Scientist: The surface the binder covers belongs to the ribosomal subunit interface protein from Psittacicella. It is mostly helical, with a loop at its edge, and mixes lysines, acids and small polar residues with a nonpolar strip and an exposed tyrosine. The sequence shown may be one domain of the protein.

Target: MALDVVGKAFEVTDAIKSHADKVVGKLSKLKVDLSYNTLALKKDGANYVTEYEVQTNLGRFFARGSATDCYVSITEAVNKIYDQVKKKLDKLQHPNKGKVAA

The binder is an 85-residue minibinder.

Starting design: GASDNELWRDVIESARDIMEDDGLSDADKAEFIISIANALLADRENIDSPLFRAALRVIEEGLENEGFSEANRERIRRIIRELRQ

Co-folded model of the target and the binder:
């Protein structure tokens, strides 16, 4: 599972790729299988917009980050995906929790 | 706020790994440090003081990289001076 980092009229430097790889690496803590892993960068006016999409064994997830700095934009998008996947995983690991709590 | 703090913790962890990565050029490392230093200056009121200081320390430690050009070192020193105010 390799991260694909794409620039939409935007130069993706080795530092950008390295930062993206490192923050995306936190997903490995969630014990899910990734089969598709794409991060796209563009500049929209004063903001850098990062669109991050992953296909997992739990489904497909998408998030957008936006910031005046590209590294911050990337980190925001990945953190949103981390939260989405974690919530899905927690639900699957505790099926019927709501029935017991009632 | 709390989401800015979580974001900056991840930026700081990434920065430490990037600065130790011998596979990255010094020019790319300097560009990264300058970029996050400017972002930190813009965000300083939105993050907790201990985290701000940790981010500032990473930026200051970047100047220990002997491979940075003098132009980049001066740019980083200028931003650090602003961050310390």
């Amino acid at each position: 599972m390799a991260l694909d980092v794409v620039g939409k009229a935007f130069e993706v430097t080795d530092a950008i790729k390295s930062h993206a790889d490192k923050v995306v690496g936190k997903l490995s803590k969630l014990k899910v299988d990734l089969s598709y892993n794409t991060l796209a960068l563009k500049k929209d006016g004063a903001n850098y917009v990062t669109e991050y999409e992953v296909q997992t064994n739990l489904g497909r997830f998408f998030a957008r980050g936006s910031a005046t700095d590209c590294y911050v934009s990337i980190t925001e998008a990945v953190n949103k995906i981390y939260d989405q996947v974690k919530k899905k995983l927690d639900k699957l690991q505790h099926p019927n929790k709501g029935k017991v709590a009632a | 706020g709390a989401s800015d703090n979580e974001l900056w913790r991840d930026v700081i962890e990434s920065a430490r790994d990037i600065m130790e990565d011998d596979g990255l050029s010094d020019a790319d490392k300097a560009e990264f440090i300058i970029s996050i230093a400017n972002a930190l200056l813009a965000d300083r009121e939105n993050i907790d003081s201990p985290l701000f200081r940790a981010a500032l320390r990473v930026i200051e430690e970047g100047l220990e990289n002997e491979g940075f050009s003098e132009a980049n070192r001066e740019r980083i020193r200028r931003i650090i001076r602003e961050l310390r105010q």

Which residues meet across the interface?

Colleague: One thing first: every structure and every binding effect discussed here is inferred by computation, not observed in an experiment.

In the starting model, the binder's first two helices and the loop between them do the work. On helix 1, Leu7 lies against the target's Val72, Thr75 and Glu76. Asp10 pairs with the target's Lys26 and hydrogen-bonds to Asn79, while Val11 touches Thr75. Further along, Ser14 hydrogen-bonds to His19, and Asp17 and Ile18 sit by Lys22. Leu24, in the loop, covers Asp14 and Ser18. On helix 2, Glu31, Phe32, Ser35 and Ile36 gather around the target's Tyr71, and Ser35 also hydrogen-bonds to Asp69.

Scientist: Start with the loop. What does Leu24Ile do?

Colleague: It is predicted to be very harmful, so the starting design remains the best design so far. Leu24 touches the target's Asp14 and Ser18; with Ile24, the model no longer settles on a reliable placement of the binder. Both side chains are nonpolar and equal in size, so the contacts alone don't explain the drop. The different branching may matter.

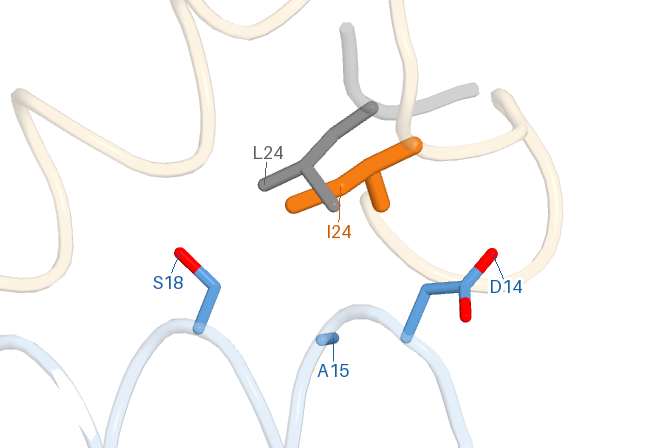
Close-up of Leu24Ile, with the old side chain in gray, the new one in orange and the target's Asp14, Ala15 and Ser18 in blue. These views use one predicted model apiece and draw its polar contacts as dashes; a bond that most other predictions lack is treated as absent in the text.

Scientist: And on helix 2, Ile36Phe?

Colleague: This substitution ranks far worse and is not kept. Ile36 rests on the target's Tyr71, and the calculation finds no dependable binding arrangement once Phe replaces it. Phe is also nonpolar, so its larger size is the likelier problem.

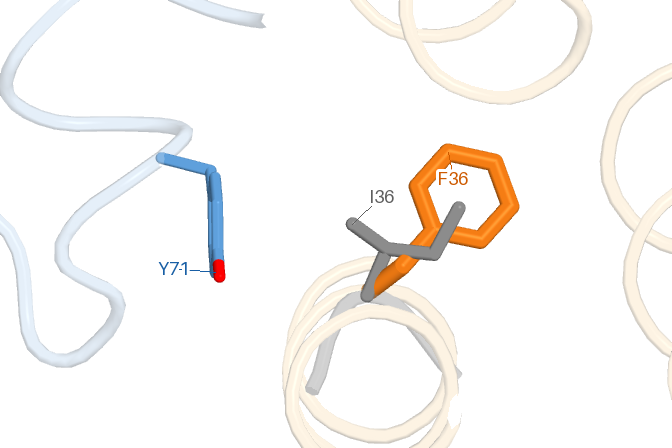
Close-up of Ile36Phe beside the target's Tyr71.

Scientist: What about Ile18Tyr, near the end of helix 1?

Colleague: Strongly disfavored by the calculation; the starting design still leads. Ile18 makes nonpolar contact with the target's His19 and Lys22. The Tyr18 version has no trustworthy bound model, so its own contacts can't be read. Tyr is bulkier and carries a polar hydroxyl, and the space here probably doesn't suit it.

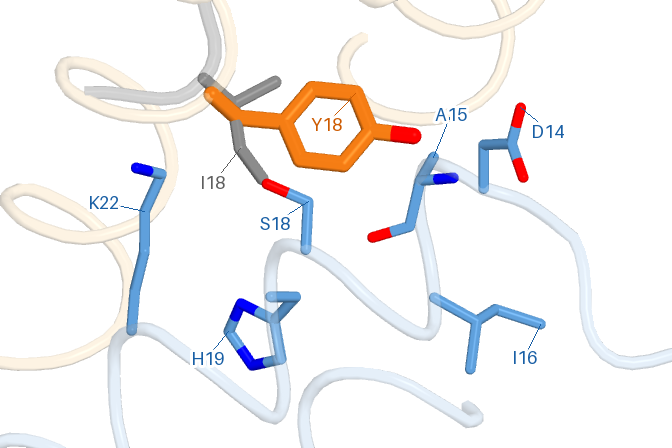
Close-up of Ile18Tyr, the variant laid onto the earlier design's pose, with the target's Asp14, Ala15, Ile16, Ser18, His19 and Lys22.

Scientist: Glu6Phe swaps an acid for an aromatic ring near the start of helix 1. How does it fare?

Colleague: Predicted binding is much weaker, and Glu6 stays. That is surprising on the contacts, because Glu6 sits near the target's Asp83, another negative charge, and removing it could have brought relief. Instead the predicted placement becomes unreliable. The contacts don't explain why.

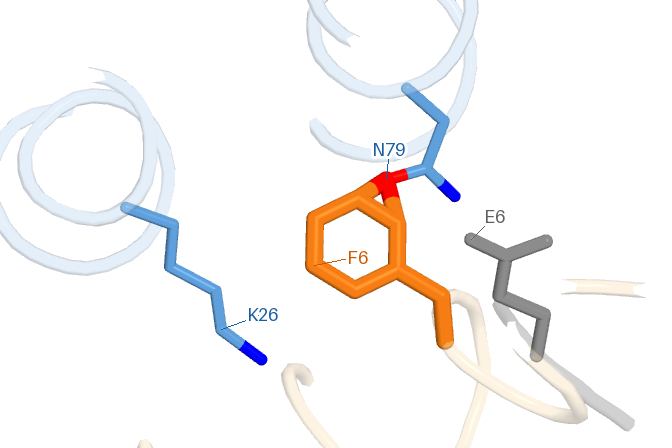
Close-up of Glu6Phe with the target's Lys26 and Asn79.

Scientist: Next, Asp17Val, in the middle of helix 1's binding face?

Colleague: It ranks far worse than the best design so far, which is still the starting one. Asp17 lies against the target's Lys22. With Val17 the model loses confidence in how the two proteins meet. Val has no negative charge to offer a lysine, which is a likely reason for the loss.

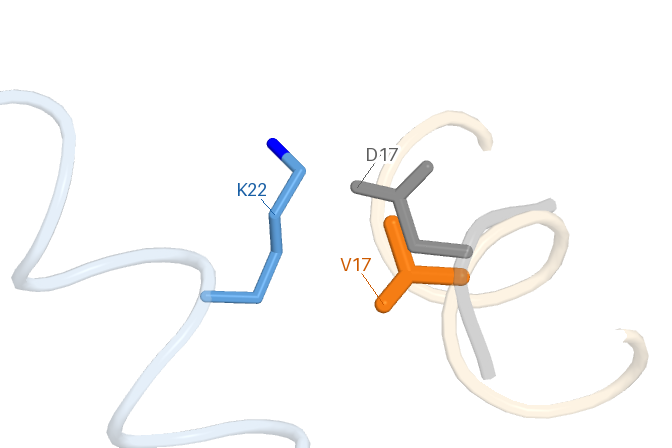
Close-up of Asp17Val with the target's Lys22.

Scientist: One turn earlier on that helix, Ser14Leu?

Colleague: Very harmful, by the prediction, and not carried forward. Ser14 hydrogen-bonds to the target's His19. Leu14 cannot make that bond through its side chain, and no convincing bound arrangement emerges. The missing hydroxyl probably contributes.

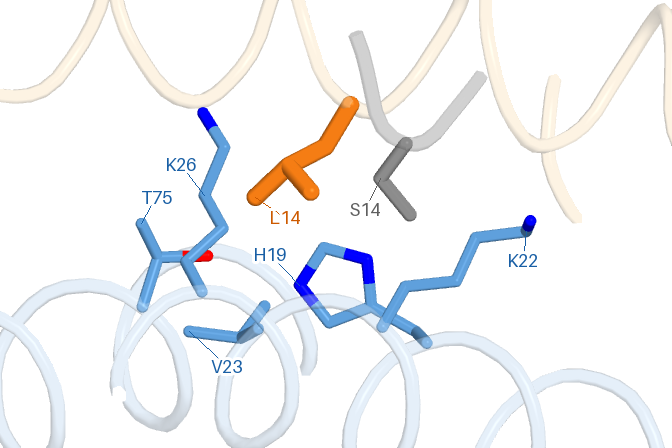
Close-up of Ser14Leu with the target's His19, Lys22, Val23, Lys26 and Thr75.

Scientist: Val11Ile adds a single carbon to a helix 1 side chain. Does it matter?

Colleague: It is predicted to be very helpful, and Ile11 is carried forward in a new best design so far. Val11 touches only the target's Thr75, whereas Ile11 reaches both Thr75 and Val72. The slightly larger nonpolar side chain likely fills the surface better.

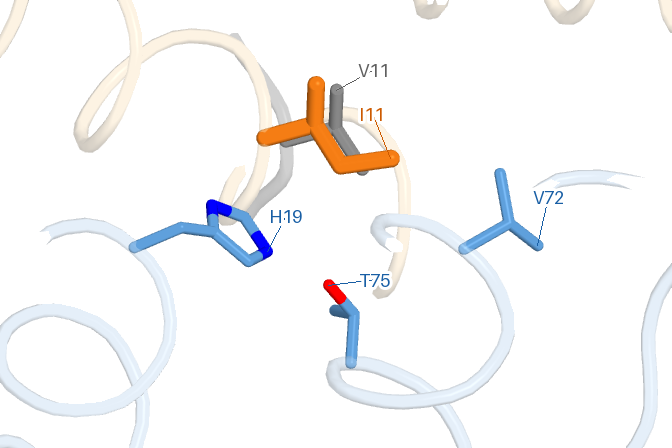
Close-up of Val11Ile with the target's His19, Val72 and Thr75.

Scientist: With Ile11 in place, go back to position 36. What does Ile36Val do?

Colleague: It ranks worse, though not drastically, so Ile36 stays. Ile36 has a firm contact with the target's Tyr71; Val36 makes only faint contact with Tyr71 and Asp69. Val is nonpolar but smaller, and probably leaves the tyrosine less well covered. Taken with Phe36, this suggests a position that is sensitive to size in both directions.

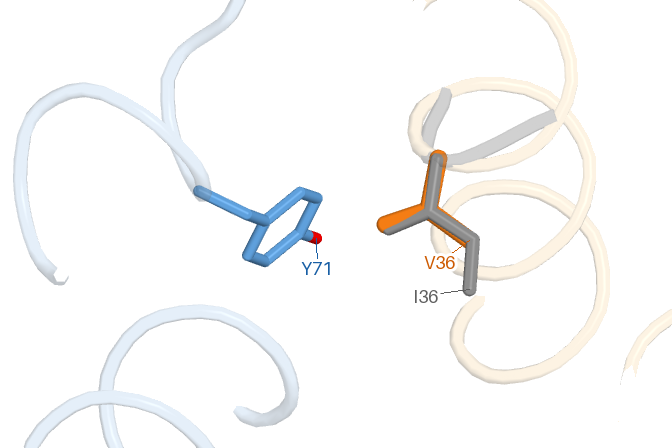
Close-up of Ile36Val beside the target's Tyr71.

Scientist: Position 17 again, this time keeping the charge: Asp17Glu?

Colleague: Predicted to be harmless, with no real change in rank; Asp17 is retained. In the current model Asp17 both touches and forms a salt bridge with the target's Lys22. Glu17 keeps the touch, though the salt bridge is no longer seen. Both residues are negatively charged, which likely explains why this substitution is tolerated when Val17 is not.

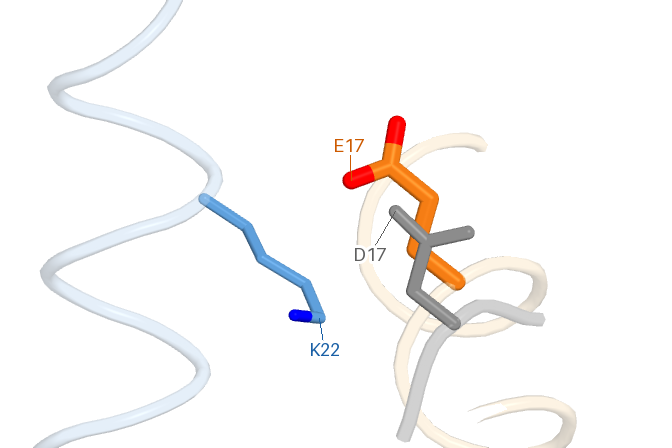
Close-up of Asp17Glu with the target's Lys22.

Scientist: Now Ile11Glu, which puts a charge at the position that has just changed?

Colleague: The calculation disfavors it strongly, and Ile11 stays. Ile11 touches the target's Val72 and Thr75, and with Glu11 the predicted complex loses its definite arrangement. A charged side chain is probably a poor match for a spot that includes nonpolar Val72.

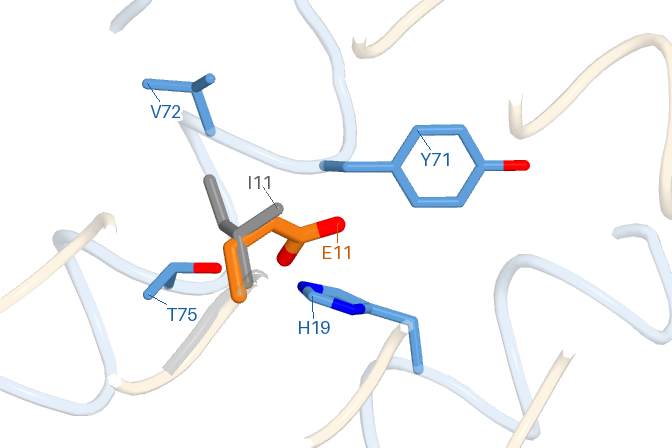
Close-up of Ile11Glu, the variant laid onto the earlier design's pose, with the target's His19, Tyr71, Val72 and Thr75.

Scientist: On helix 2, how does Ser35Tyr do?

Colleague: Far worse in rank, so Ser35 remains. Ser35 hydrogen-bonds to the target's Asp69 and also touches Tyr71. Tyr35 still carries a hydroxyl, yet the model can't place the binder with confidence. Its much greater bulk is the likelier obstacle.

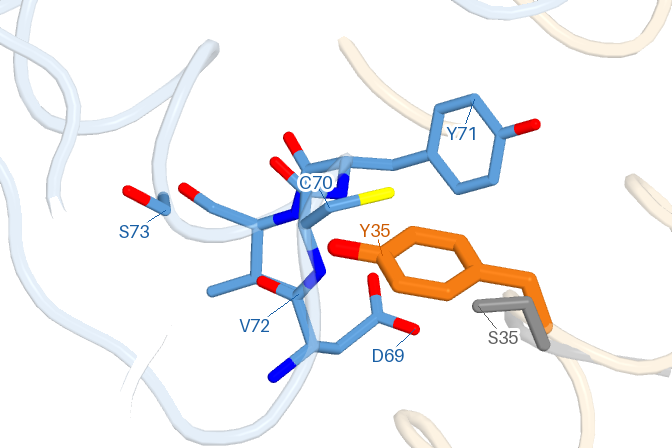
Close-up of Ser35Tyr, the variant laid onto the earlier design's pose, with the target's Asp69, Cys70, Tyr71, Val72 and Ser73.

Scientist: Leu7Gln keeps a similar length but turns the side chain polar. What happens?

Colleague: Predicted binding is much weaker, and Leu7 is kept. Leu7 touches the target's Val72, Thr75 and Glu76; Gln7 holds on to Thr75 and Glu76 but not Val72. A polar group is probably less at home here than a nonpolar one.

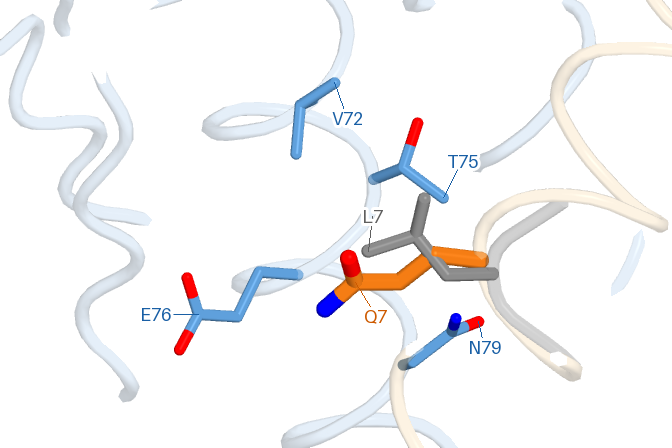
Close-up of Leu7Gln with the target's Val72, Thr75, Glu76 and Asn79.

Scientist: Would an aromatic ring work at position 11, as in Ile11Tyr?

Colleague: No, it is predicted to be very harmful, and the design with Ile11 still leads. The contacts of Ile11 with the target's Val72 and Thr75 give way to a model with no settled binding position. Tyr is far larger than Ile, so the modest room that accepts Ile11 may not accept a ring.

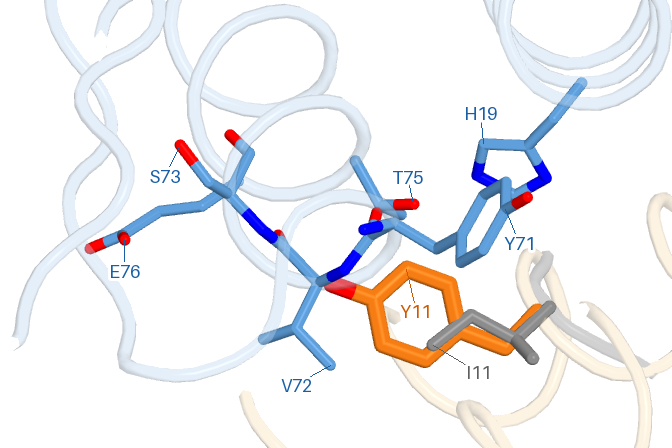
Close-up of Ile11Tyr, the variant laid onto the earlier design's pose, with the target's His19, Tyr71, Val72, Ser73, Thr75 and Glu76.

Scientist: Glu31Tyr would place a tyrosine near the target's own tyrosine. How does it rank?

Colleague: Far worse than the best design so far, which keeps Glu31. Glu31 hydrogen-bonds to the target's Tyr71, while Tyr31 has no lasting contact with the target at all. Leu24 gains a touch on Ala15, but that evidently doesn't compensate. Losing the hydrogen bond is a plausible cause.

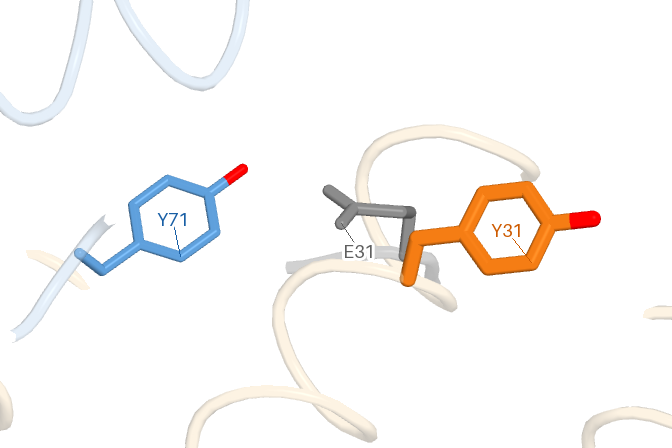
Close-up of Glu31Tyr beside the target's Tyr71.

Scientist: Further down helix 2, Asp43Tyr changes a residue that makes no steady contact with the target. What is its effect?

Colleague: It is favored by the calculation and ranks better, so Tyr43 joins Ile11 in a new best design so far. Where Asp43 touches nothing consistently, Tyr43 rests on the target's Val72. The aromatic ring likely adds nonpolar contact at the edge of the interface.

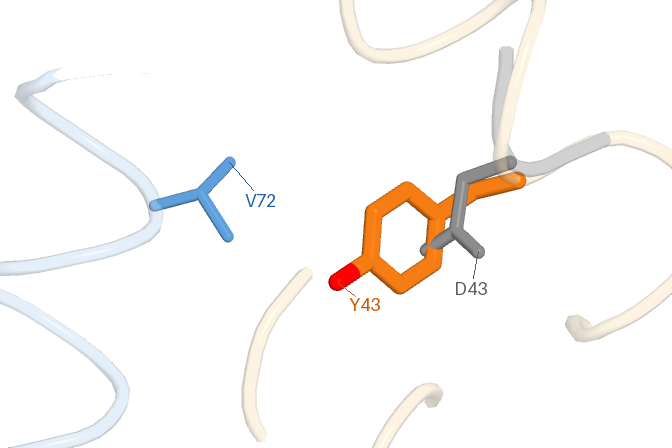
Close-up of Asp43Tyr with the target's Val72.

Scientist: With both changes in place, return to position 7. What about Leu7Ile?

Colleague: About the same: predicted to be harmless, with no reason to replace Leu7. Ile7 keeps the contacts with the target's Thr75 and Glu76 but loses Val72, and Ser14 no longer touches Lys22. Gln7 also loses Val72, so that loss alone can't account for its poor result. Ile's nonpolar character probably makes the difference.

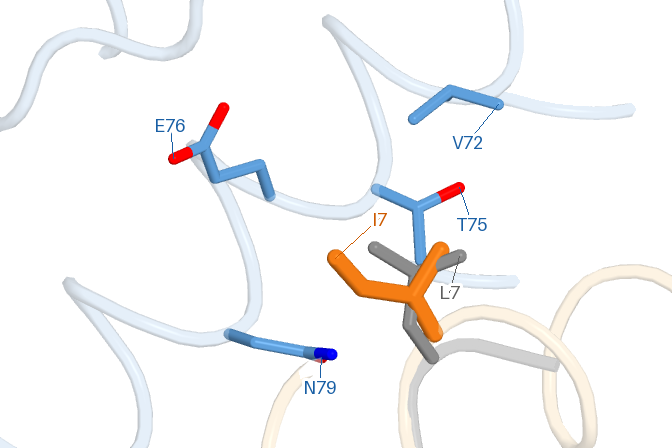
Close-up of Leu7Ile with the target's Val72, Thr75, Glu76 and Asn79.

Scientist: And the smaller Leu7Val?

Colleague: Predicted binding is again essentially unchanged, and Leu7 stays. Val7 touches the target's Thr75 and Glu76, without Val72. The binder's Asp4 also comes near Glu76, which places two negative charges close together, yet the rank hardly moves. Position 7 seems to tolerate nonpolar side chains of somewhat different sizes.

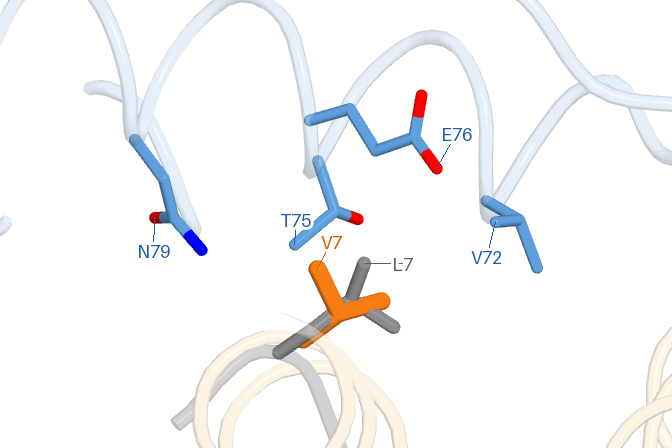
Close-up of Leu7Val with the target's Val72, Thr75, Glu76 and Asn79.

Scientist: Position 14 once more: Ser14Gly removes the side chain almost entirely. Does the design cope?

Colleague: Not according to the prediction, which ranks it far worse; Ser14 is retained. Ser14 hydrogen-bonds to the target's His19 and touches both His19 and Lys22. Gly14 leaves only a trace of contact with Lys22. Like Leu14, it has no side-chain hydroxyl, a shared lack that may explain both results.

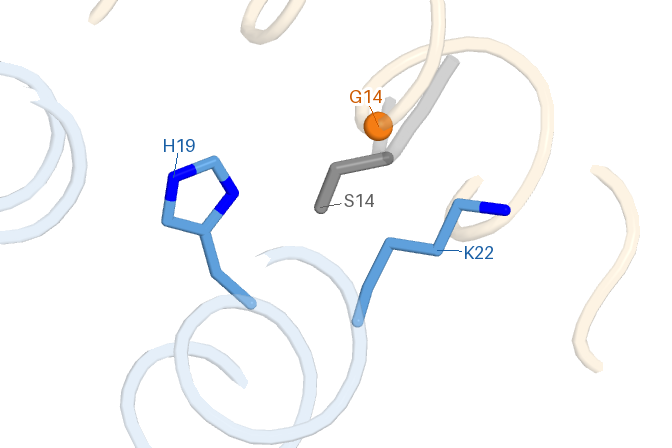
Close-up of Ser14Gly with the target's His19 and Lys22.

Scientist: What does Phe32Asn do on helix 2?

Colleague: The calculation disfavors it heavily, so Phe32 is kept. Asn32 still touches the target's Tyr71, as Phe32 does, but neighbors lose ground: Ser14 leaves Lys22, Ile18 leaves His19 and Ile36 leaves Tyr71. A small polar side chain is probably a weak substitute for a nonpolar ring here.

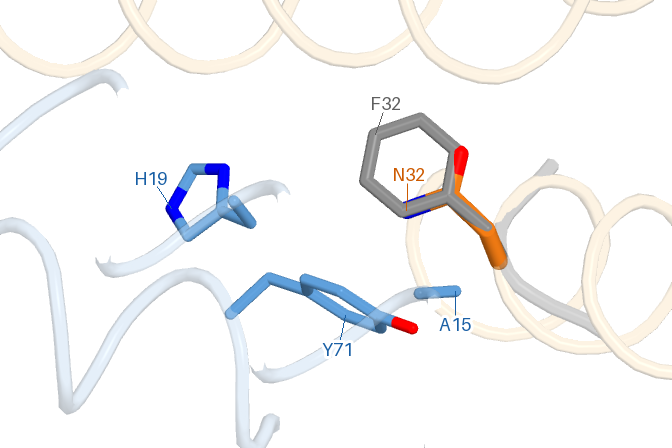
Close-up of Phe32Asn with the target's Ala15, His19 and Tyr71.

Scientist: So which design stands at the end, and how does it compare with the start?

Colleague: The overall best carries two substitutions, Val11Ile and Asp43Tyr, and ranks far better than the starting design. Its predicted interface is confident. Ile11 and Tyr43 both touch the target's Val72, and Glu6 now pairs with Lys26, although it still lies near Asp83.

Final design: GASDNELWRDIIESARDIMEDDGLSDADKAEFIISIANALLAYRENIDSPLFRAALRVIEEGLENEGFSEANRERIRRIIRELRQ

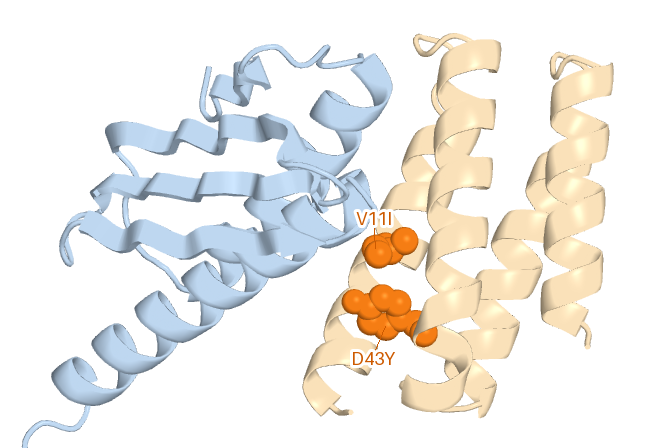
The whole final complex, with the target in pale blue, the binder in pale orange and the side chains that differ from the start as orange spheres.

Scientist: What, then, does this target want from a binder?

Colleague: The predictions favor a nonpolar patch facing the target's Val72 and Thr75. Position 7 accepts Leu, Ile or Val, but not polar Gln. Position 11 is stricter: Ile is favored over Val, while charged Glu and bulky Tyr both do badly. At position 43, Tyr is favored over Asp, probably because it extends the nonpolar contact to Val72.

Around the target's Lys22 and His19, they favor a negative charge at position 17, where Asp and Glu rank alike and Val fails. Ser is the best choice tested at position 14; Leu and Gly both lose its hydrogen bond to His19. Ile18 is better left alone than replaced with Tyr.

Near the target's Tyr71 and Asp69, keep Phe32 rather than Asn, and Ile36 rather than the smaller Val or larger Phe. Ser35 is preferred to bulky Tyr. Glu31 is preferred to Tyr too, although its contact with Tyr71 isn't among those seen in the final model.

Two lessons carry more doubt. Leu24 and Glu6 each resist the one replacement tried, Ile and Phe respectively, but the contacts don't show why. In general, the predictions advise against polar groups on the nonpolar patch, loss of the charge facing Lys22, and large rings at positions 11, 18, 35 and 36. Tyr43 shows that a ring can still help where the surroundings accept it.